# Mutating an antibody Fv against a ferritin-like protein

The target is a ferritin-like protein from the Terrabacteria group.

Target sequence: MKLEKEFNEYLADMAVLSIKISNLHWNVVGKNFLAVHKYTEAEYEKAQERMDEVAELIRMFGLVPASTMAEYLQLAHVKEVPSKQYTCAEVLDTLLSDLELVRKTATDLRNAADEEGWFSTVDLLEDHVNDYNKQIWMIKAMLTE

Starting Fv, with heavy (HC) and light (LC) chains each numbered sequentially: VH: QVQLQQSRAELARPGASVKMSCKASGYTFTKARMQWVKQRPGQALEWIGYIDPEDGKTKNNQKFKDKATLTADKSSSTAYMQLSSLTSDDSAVYYCARGGGGFNYWGQGTTLTVSS VL: DIVLTQSPAILSVTPGDSVSLSCRASQSIGDNLHWYQQRSHESPRLLITYATKLKSGIPSRFSGNGSGTDFTLNINSVETEDFGMYFCQQRRNRIWTFGGGTKLEIK

Folding the sequences together gives this model.
């Protein structure tokens, strides 16, 4: 399958991001705690959902997706952060940076899939890009003073 | 090469129903949604809805919810649109289309004329 | 619903002129904006996908720019075959909308 490596890297990003957002969700502190805590809950659920969608896409091409934590850590471009307390601003800044990274990856894969004529794959990645655009807009709005 | 071949022009009376077809070739029919678009003479395009041929699920523009019924036949790679309770406002050219990003492949259109 | 507003409604030009067609979205749509040409009595033809990506087989005199809410289709040195209708289209949450169109006509 063409782009197998790139789809596995994107899958790994979803897997790592799912745990990374959980870390931020558990460890956020500050006056906007309730809003950021609730927002990050929605965000790690979305990462888990996308992880499942990308893994199943790879299966539908007849391939076995990367399926272990060791593989995910090796493949992902999203980098973990330490287990510690984070302010609401730190959480939002970290998530914004990661969402911009994965939006670019999804956009590049959407464009590559479009060139290959993989129309159902394009539809899935368009959904991801649209969601990332909305998520990024919301974070930027929350970061605005 | 991708081709979408639509059925012949239709003439119908008010209150009737018509069913038009769009036969796909040059790609795996079940791997993309089939879109339907309306265009009245000299007017803009209106999105009607799509069908996913893999599982038969549809999504319609709310404006066409009770007007258009979308179906597909996997074995013949053909999508269908049935328009019900026809009025003169339904006189238009109807396109099927397919695409990833935008709609990159269009049928030739089926002209529907509803006359009393 | 996301509304796409195209302007001008009619653009009268002489072949060889360069033109810009505008499409404005009622809310941000990122890069999910596509441009179509429709000549008289023909099906629409996709020119530009994702705001800026020129489709294979479309002349390089066509280009697109913009993101968010403001988008432009440019035609450098209009040729006689370019006259017709131009539509923008967006997609959000699997709901597609088209702009009202710009008619490009000979002066």

All structures and all effects of mutations here are computed predictions, not measurements.

## HC p.Phe103Leu and LC p.Arg94Lys

With HC p.Phe103Leu and LC p.Arg94Lys in place, the mutant is predicted to outbind the starting design. In CDR-L3, LC Arg94 forms a salt bridge with target Asp127, while lysine pairs with both Glu126 and Asp127 on that acidic helix. HC position 103, in CDR-H3, makes no lasting target contact before or after.

Elsewhere, the HC Gly101 backbone gains a hydrogen bond to target Asp114, and LC Arg91 stops packing against target Glu126. Either mutation could be responsible, and both enter the template, the design on which the next mutant is built.

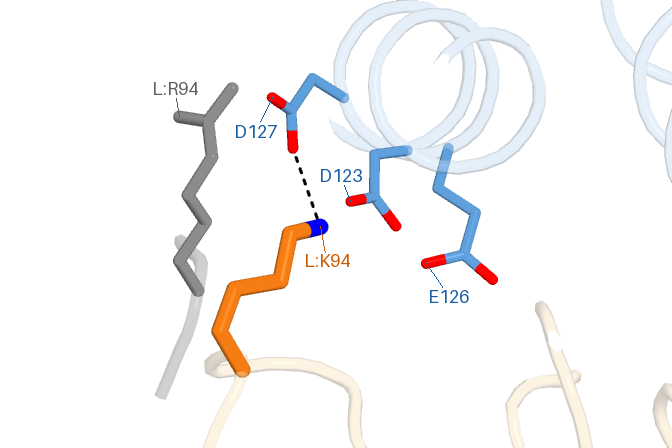
LC p.Arg94Lys, with the old side chain in gray, the new one in orange, and target Asp123, Glu126 and Asp127 in blue. Only one of the repeated predictions is pictured each time, with dashes for its possible hydrogen bonds; only those that persist from model to model count as bonds in the text.

## HC p.Gly100Asn and LC p.Asn32Tyr

Modelling HC p.Gly100Asn with LC p.Asn32Tyr suggests much poorer binding. In the template, HC Gly100 in CDR-H3 grazes target Asp114, Phe119 and Val122, and LC Asn32 in CDR-L1 just reaches target Glu126. Both replacements are larger and may crowd the interface, but the mutant cannot be placed reliably, so its contacts are unknown. The template stays.

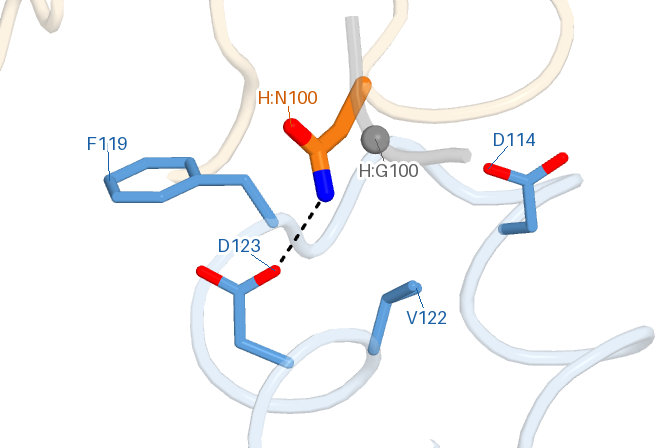
HC p.Gly100Asn beside target Asp114, Phe119, Val122 and Asp123.

## LC p.Asp31Trp and LC p.Arg91Met

The mutant carrying LC p.Asp31Trp and LC p.Arg91Met, modelled with the target, seems a far weaker binder and is dropped. LC Asp31 in CDR-L1 normally pairs with target Arg110, and LC Arg91 in CDR-L3 with target Asp123 and Glu126. Uncharged replacements cannot make these salt bridges, a plausible cause, though there is no dependable pose to inspect.

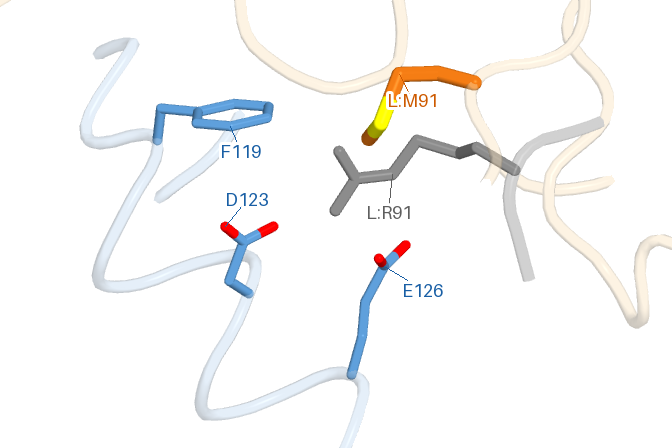
LC p.Arg91Met beside target Phe119, Asp123 and Glu126.

## HC p.Gly100Phe and LC p.Arg91Tyr

If you make HC p.Gly100Phe and LC p.Arg91Tyr, predicted binding falls sharply. One aromatic ring replaces a glycine lying close to the target, and another replaces the cation that bridges target Asp123 and Glu126. Crowding and lost charge could both contribute, but the binding geometry is uncertain. Neither mutation is kept.

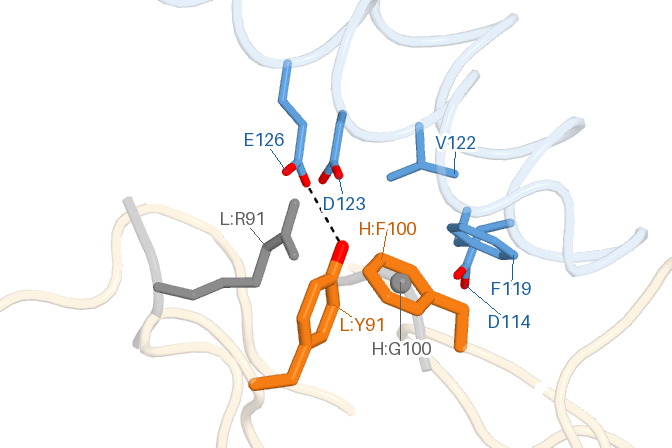
HC p.Gly100Phe and LC p.Arg91Tyr with target Asp114, Phe119, Val122, Asp123 and Glu126.

## LC p.Arg91Asn

With LC p.Arg91Asn alone, the binder is predicted to fall far short of the template. Asparagine hydrogen-bonds to target Glu126, but the salt bridges to that residue and Asp123 are gone. These carboxylates appear to need a long, positive partner, which also fits the methionine and tyrosine mutants. Arginine stays.

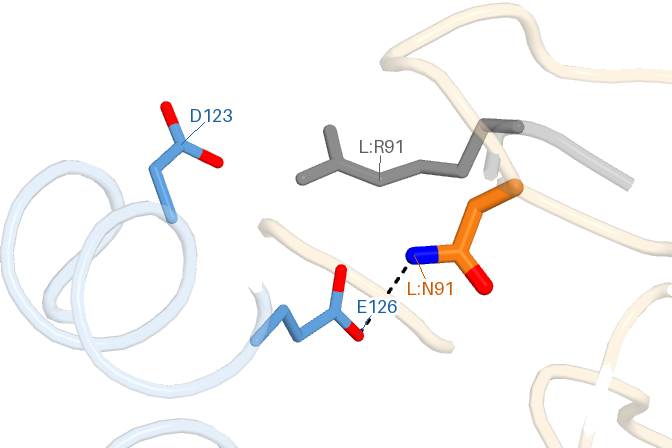
LC p.Arg91Asn beside target Asp123 and Glu126.

## HC p.Arg33Ser

The prediction for HC p.Arg33Ser suggests better binding. This CDR-H1 position gives up a salt bridge to target Asp123 and instead rests against target Phe119. HC Tyr50 and LC Arg91 also come to lie against that ring, and the HC Gly102 backbone gains a hydrogen bond to target Asp114.

A small side chain probably lets the surrounding loops settle around the phenylalanine, a fit that can be worth more than a charge pair. HC Ser33 joins the template.

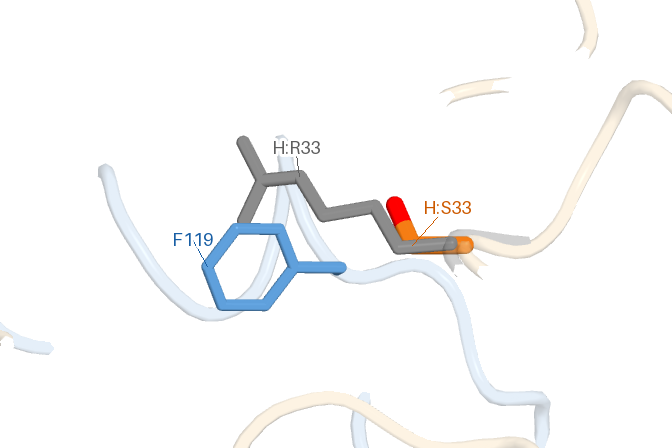
HC p.Arg33Ser beside target Phe119, with the old binder laid onto the new pose.

## LC p.Asn32Arg

Modelled in complex, the LC p.Asn32Arg mutant seems a weaker binder than the new template. Asparagine's hydrogen bond to target Glu126 gives way to simple packing, with no salt bridge despite the opposite charges. LC Lys55 gains a bridge to target Glu115, but LC Lys94 loses its bridge to target Asp127, and LC Arg92 leaves target Asn130. The longer cation may disturb the already basic CDR-L3 nearby. Asparagine stays.

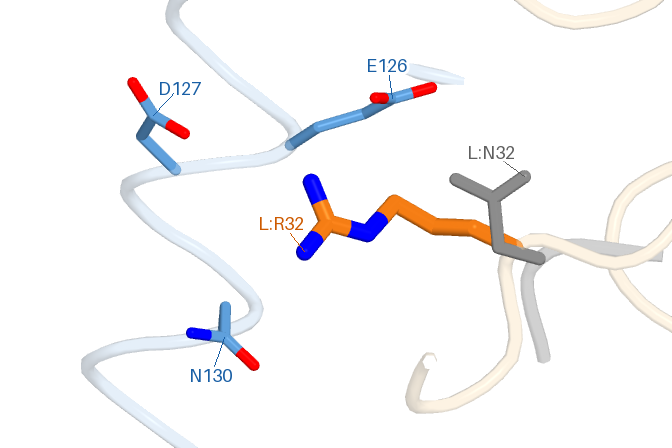
LC p.Asn32Arg beside target Glu126, Asp127 and Asn130.

## HC p.Ser33Leu

If you make HC p.Ser33Leu, computed binding goes down. Leucine meets target Phe119 as serine does, but HC Tyr50 loses its contact with the ring. Although leucine suits an aromatic partner chemically, its bulk seems to exclude a useful neighbor. The template keeps serine.

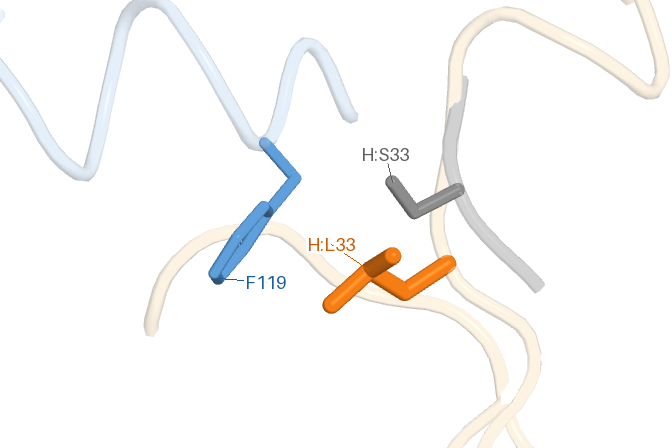
HC p.Ser33Leu beside target Phe119.

## HC p.Gly99Pro and HC p.Gly101Arg

With HC p.Gly99Pro and HC p.Gly101Arg in CDR-H3, the binder is expected to underperform the template by a wide margin. HC Gly99 ordinarily skims target Gly117 and Phe119, while the HC Gly101 backbone hydrogen-bonds to target Asp114. Proline restricts the backbone and arginine adds bulk, so either might spoil the loop's fit. No trustworthy pose emerges to test this, and both are dropped.

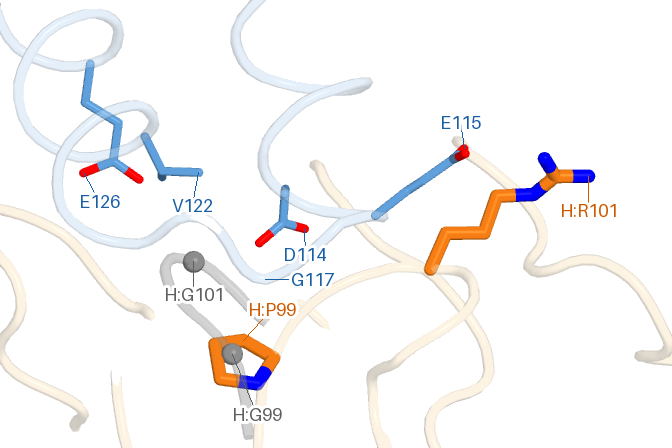
HC p.Gly99Pro and HC p.Gly101Arg laid onto the earlier design's pose, with target Asp114, Glu115, Gly117, Val122 and Glu126.

## HC p.Gly99Ser

Modelling HC p.Gly99Ser suggests much poorer binding. Serine retains glycine's faint contact with target Phe119 but not with Gly117, and LC Arg91 loses its salt bridge to target Asp123. Even a small side chain may alter this loop enough to affect the other chain, consistent with the proline-containing mutant. Glycine stays.

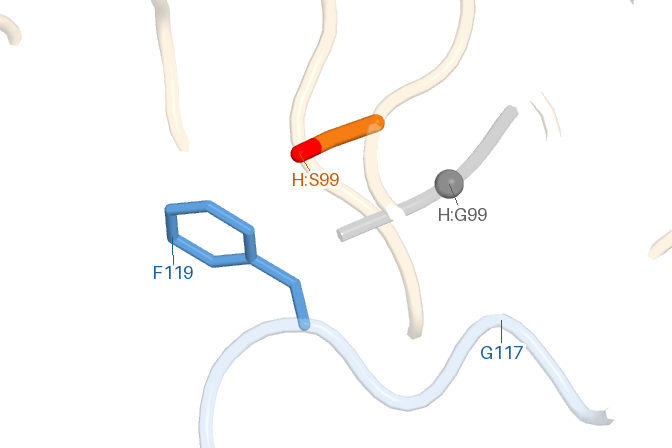
HC p.Gly99Ser beside target Gly117 and Phe119.

## HC p.Gly100Asp

The HC p.Gly100Asp mutant is, as modelled, a far weaker binder and is set aside. Aspartate presses against target Phe119 and Val122, which glycine only brushes, and LC Arg91 loses contact with Phe119. A carboxylate is a poor match for a hydrophobic patch flanked by acids. Taken with the asparagine and phenylalanine double mutants, however, the simpler inference is that there is little room for any side chain.

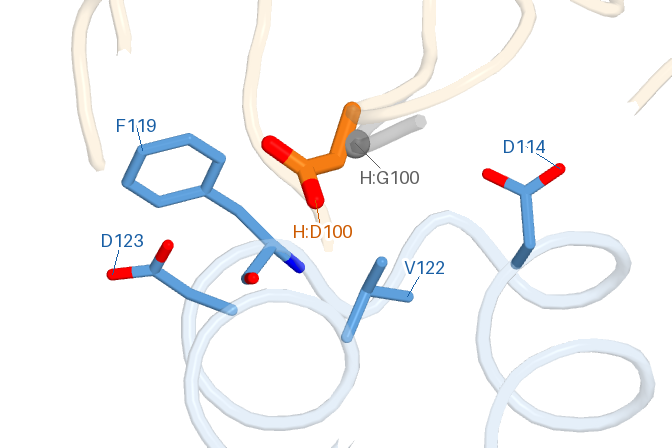
HC p.Gly100Asp beside target Asp114, Phe119, Val122 and Asp123.

## HC p.Ser33Gln and LC p.Asn32Arg

If you combine HC p.Ser33Gln with LC p.Asn32Arg, predicted binding drops steeply. Glutamine keeps serine's contact with target Phe119. LC Arg32 again trades a hydrogen bond to target Glu126 for packing, with the same gain and losses elsewhere in the light chain.

The drop exceeds that for LC p.Asn32Arg alone, so glutamine probably adds a cost, perhaps through size, though the contacts do not show why. The template is unchanged.

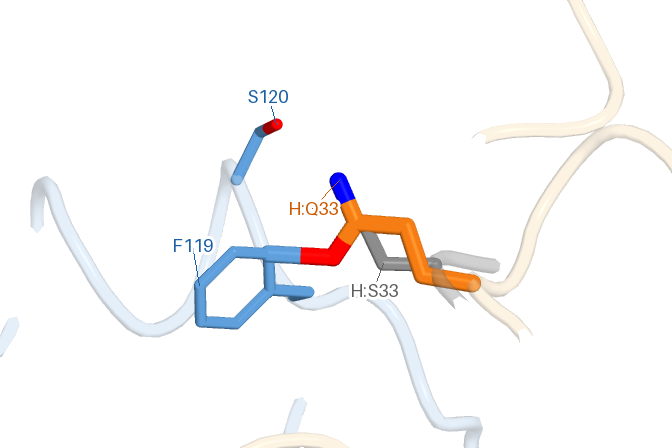
HC p.Ser33Gln beside target Phe119 and Ser120.

## HC p.Lys31Phe and HC p.Ser33Arg

With HC p.Lys31Phe and HC p.Ser33Arg in CDR-H1, the binder is predicted to trail the template badly. HC Lys31 lies against target Phe61, whereas its replacement only grazes target Phe119. HC Arg33 swaps packing against that ring for its former salt bridge to target Asp123.

The pose shifts, and the LC Lys94 side chain gains a hydrogen bond to the target Asp123 backbone. The HC Tyr50, HC Gly102 and LC Arg91 contacts that arrived with serine all disappear. This again argues for a small residue at HC position 33, although HC Phe31 may share the blame. Neither is kept.

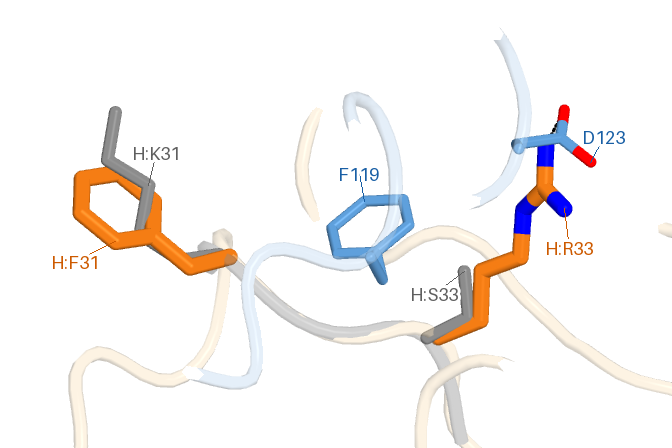
HC p.Lys31Phe and HC p.Ser33Arg beside target Phe119 and Asp123, with the old binder laid onto the new pose.

## HC p.Tyr50Phe and LC p.Lys53Gly

The prediction for HC p.Tyr50Phe with LC p.Lys53Gly suggests roughly unchanged binding. In CDR-H2, phenylalanine preserves tyrosine's packing against target Phe119. In CDR-L2, glycine forfeits lysine's contact with target Asn111 and its salt bridge to target Glu115. LC Lys55 picks up that glutamate, which may compensate. The template stands.

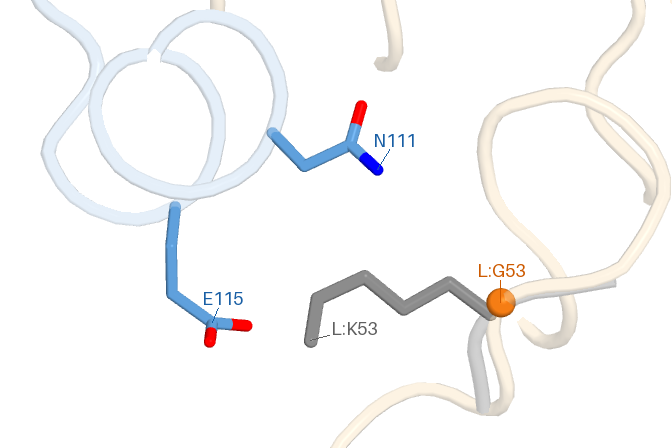
LC p.Lys53Gly beside target Asn111 and Glu115.

## LC p.Tyr50Ser

The LC p.Tyr50Ser mutant, modelled with the target, seems a much weaker binder. This CDR-L2 tyrosine lies across target Arg110, Asp114 and Glu126 and hydrogen-bonds to the last. Serine scarcely reaches target Arg110 and Asn111, and LC Arg92 loses contact with target Asn130. A hydroxyl apparently cannot stand in without the ring's reach and surface, so tyrosine stays.

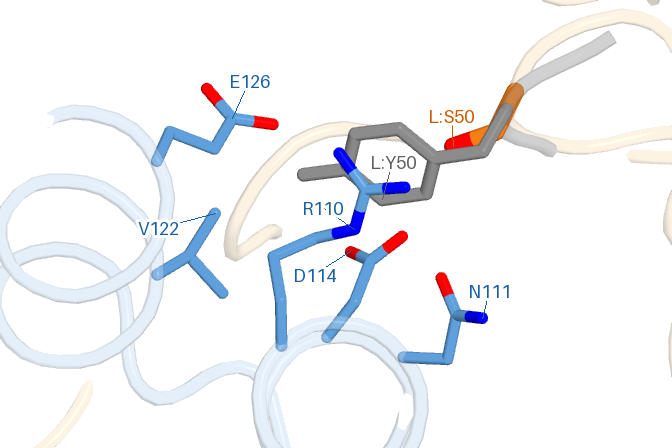
LC p.Tyr50Ser beside target Arg110, Asn111, Asp114, Val122 and Glu126.

## HC p.Ala32Ser and HC p.Asp52Glu

If you make HC p.Ala32Ser and HC p.Asp52Glu, predicted binding goes up. In CDR-H1, alanine simply rests against target Gly117, while serine hydrogen-bonds to that loop residue's backbone. In CDR-H2, aspartate only skims target Ser120, while the longer glutamate lies against target Phe119. LC Arg91 loses its own contact with that ring. The added hydroxyl, the extra reach or both may explain the gain, and both mutations are kept.

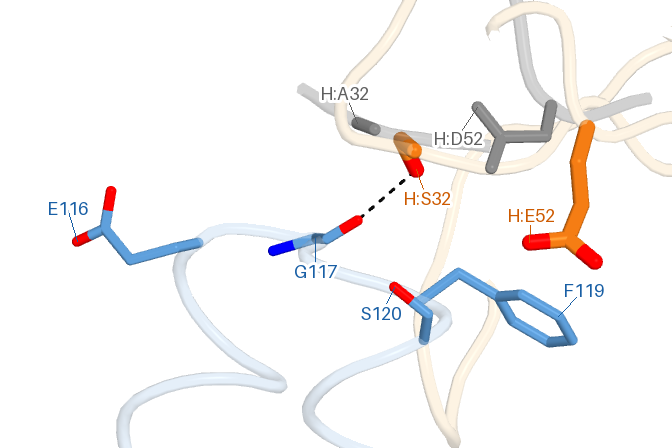
HC p.Ala32Ser and HC p.Asp52Glu beside target Glu116, Gly117, Phe119 and Ser120.

## The mutations carried forward

The best design combines HC p.Ala32Ser, p.Arg33Ser, p.Asp52Glu and p.Phe103Leu with LC p.Arg94Lys. It is predicted to bind far better than the starting Fv, with a confidently modelled interface.

Final sequences: VH: QVQLQQSRAELARPGASVKMSCKASGYTFTKSSMQWVKQRPGQALEWIGYIEPEDGKTKNNQKFKDKATLTADKSSSTAYMQLSSLTSDDSAVYYCARGGGGLNYWGQGTTLTVSS VL: DIVLTQSPAILSVTPGDSVSLSCRASQSIGDNLHWYQQRSHESPRLLITYATKLKSGIPSRFSGNGSGTDFTLNINSVETEDFGMYFCQQRRNKIWTFGGGTKLEIK

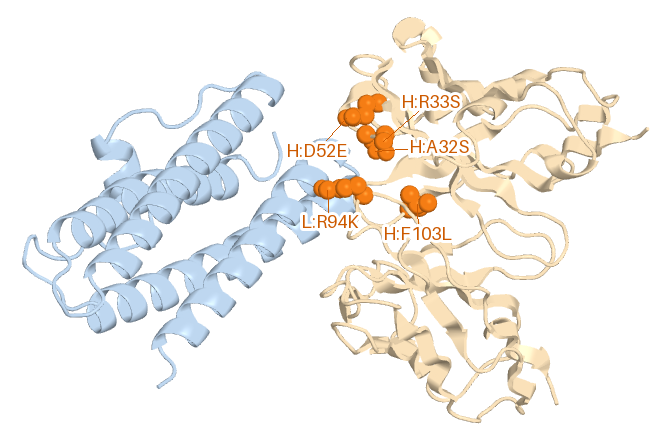
The final complex, with the target in pale blue, the binder in pale orange and side chains that differ from the start as orange spheres.

## What this target wants from a binder

On the light chain, the predictions favor charges that complement the target's helices. LC Arg91 pairs with target Asp123 and Glu126, LC Lys94 ends up with target Asp123 and Asp127, and LC Asp31 meets target Arg110. Of these, only LC Arg91 is tested alone. Target Glu126 also prefers aromatic LC Tyr50 and compact, neutral LC Asn32 as hydrogen-bond partners.

On the heavy chain, they favor a close fit around target Phe119: small HC Ser33, an aromatic ring at HC position 50 and the reach of HC Glu52, joined by LC Trp96. HC Ser32 offers a hydroxyl to the target Gly117 backbone. Glycines at HC positions 99 to 102 appear to let CDR-H3 approach target Asp114 and hydrogen-bond through its own backbone.

The predictions argue against adding side chains at HC positions 99 and 100, enlarging HC Ser33 or LC Asn32, neutralizing LC Arg91, or removing the LC Tyr50 ring. The LC Lys53 side chain and HC Tyr50 hydroxyl look dispensable, at least when removed together. Although the site is acidic, positive charge seems to help only where it fits without displacing neighboring contacts.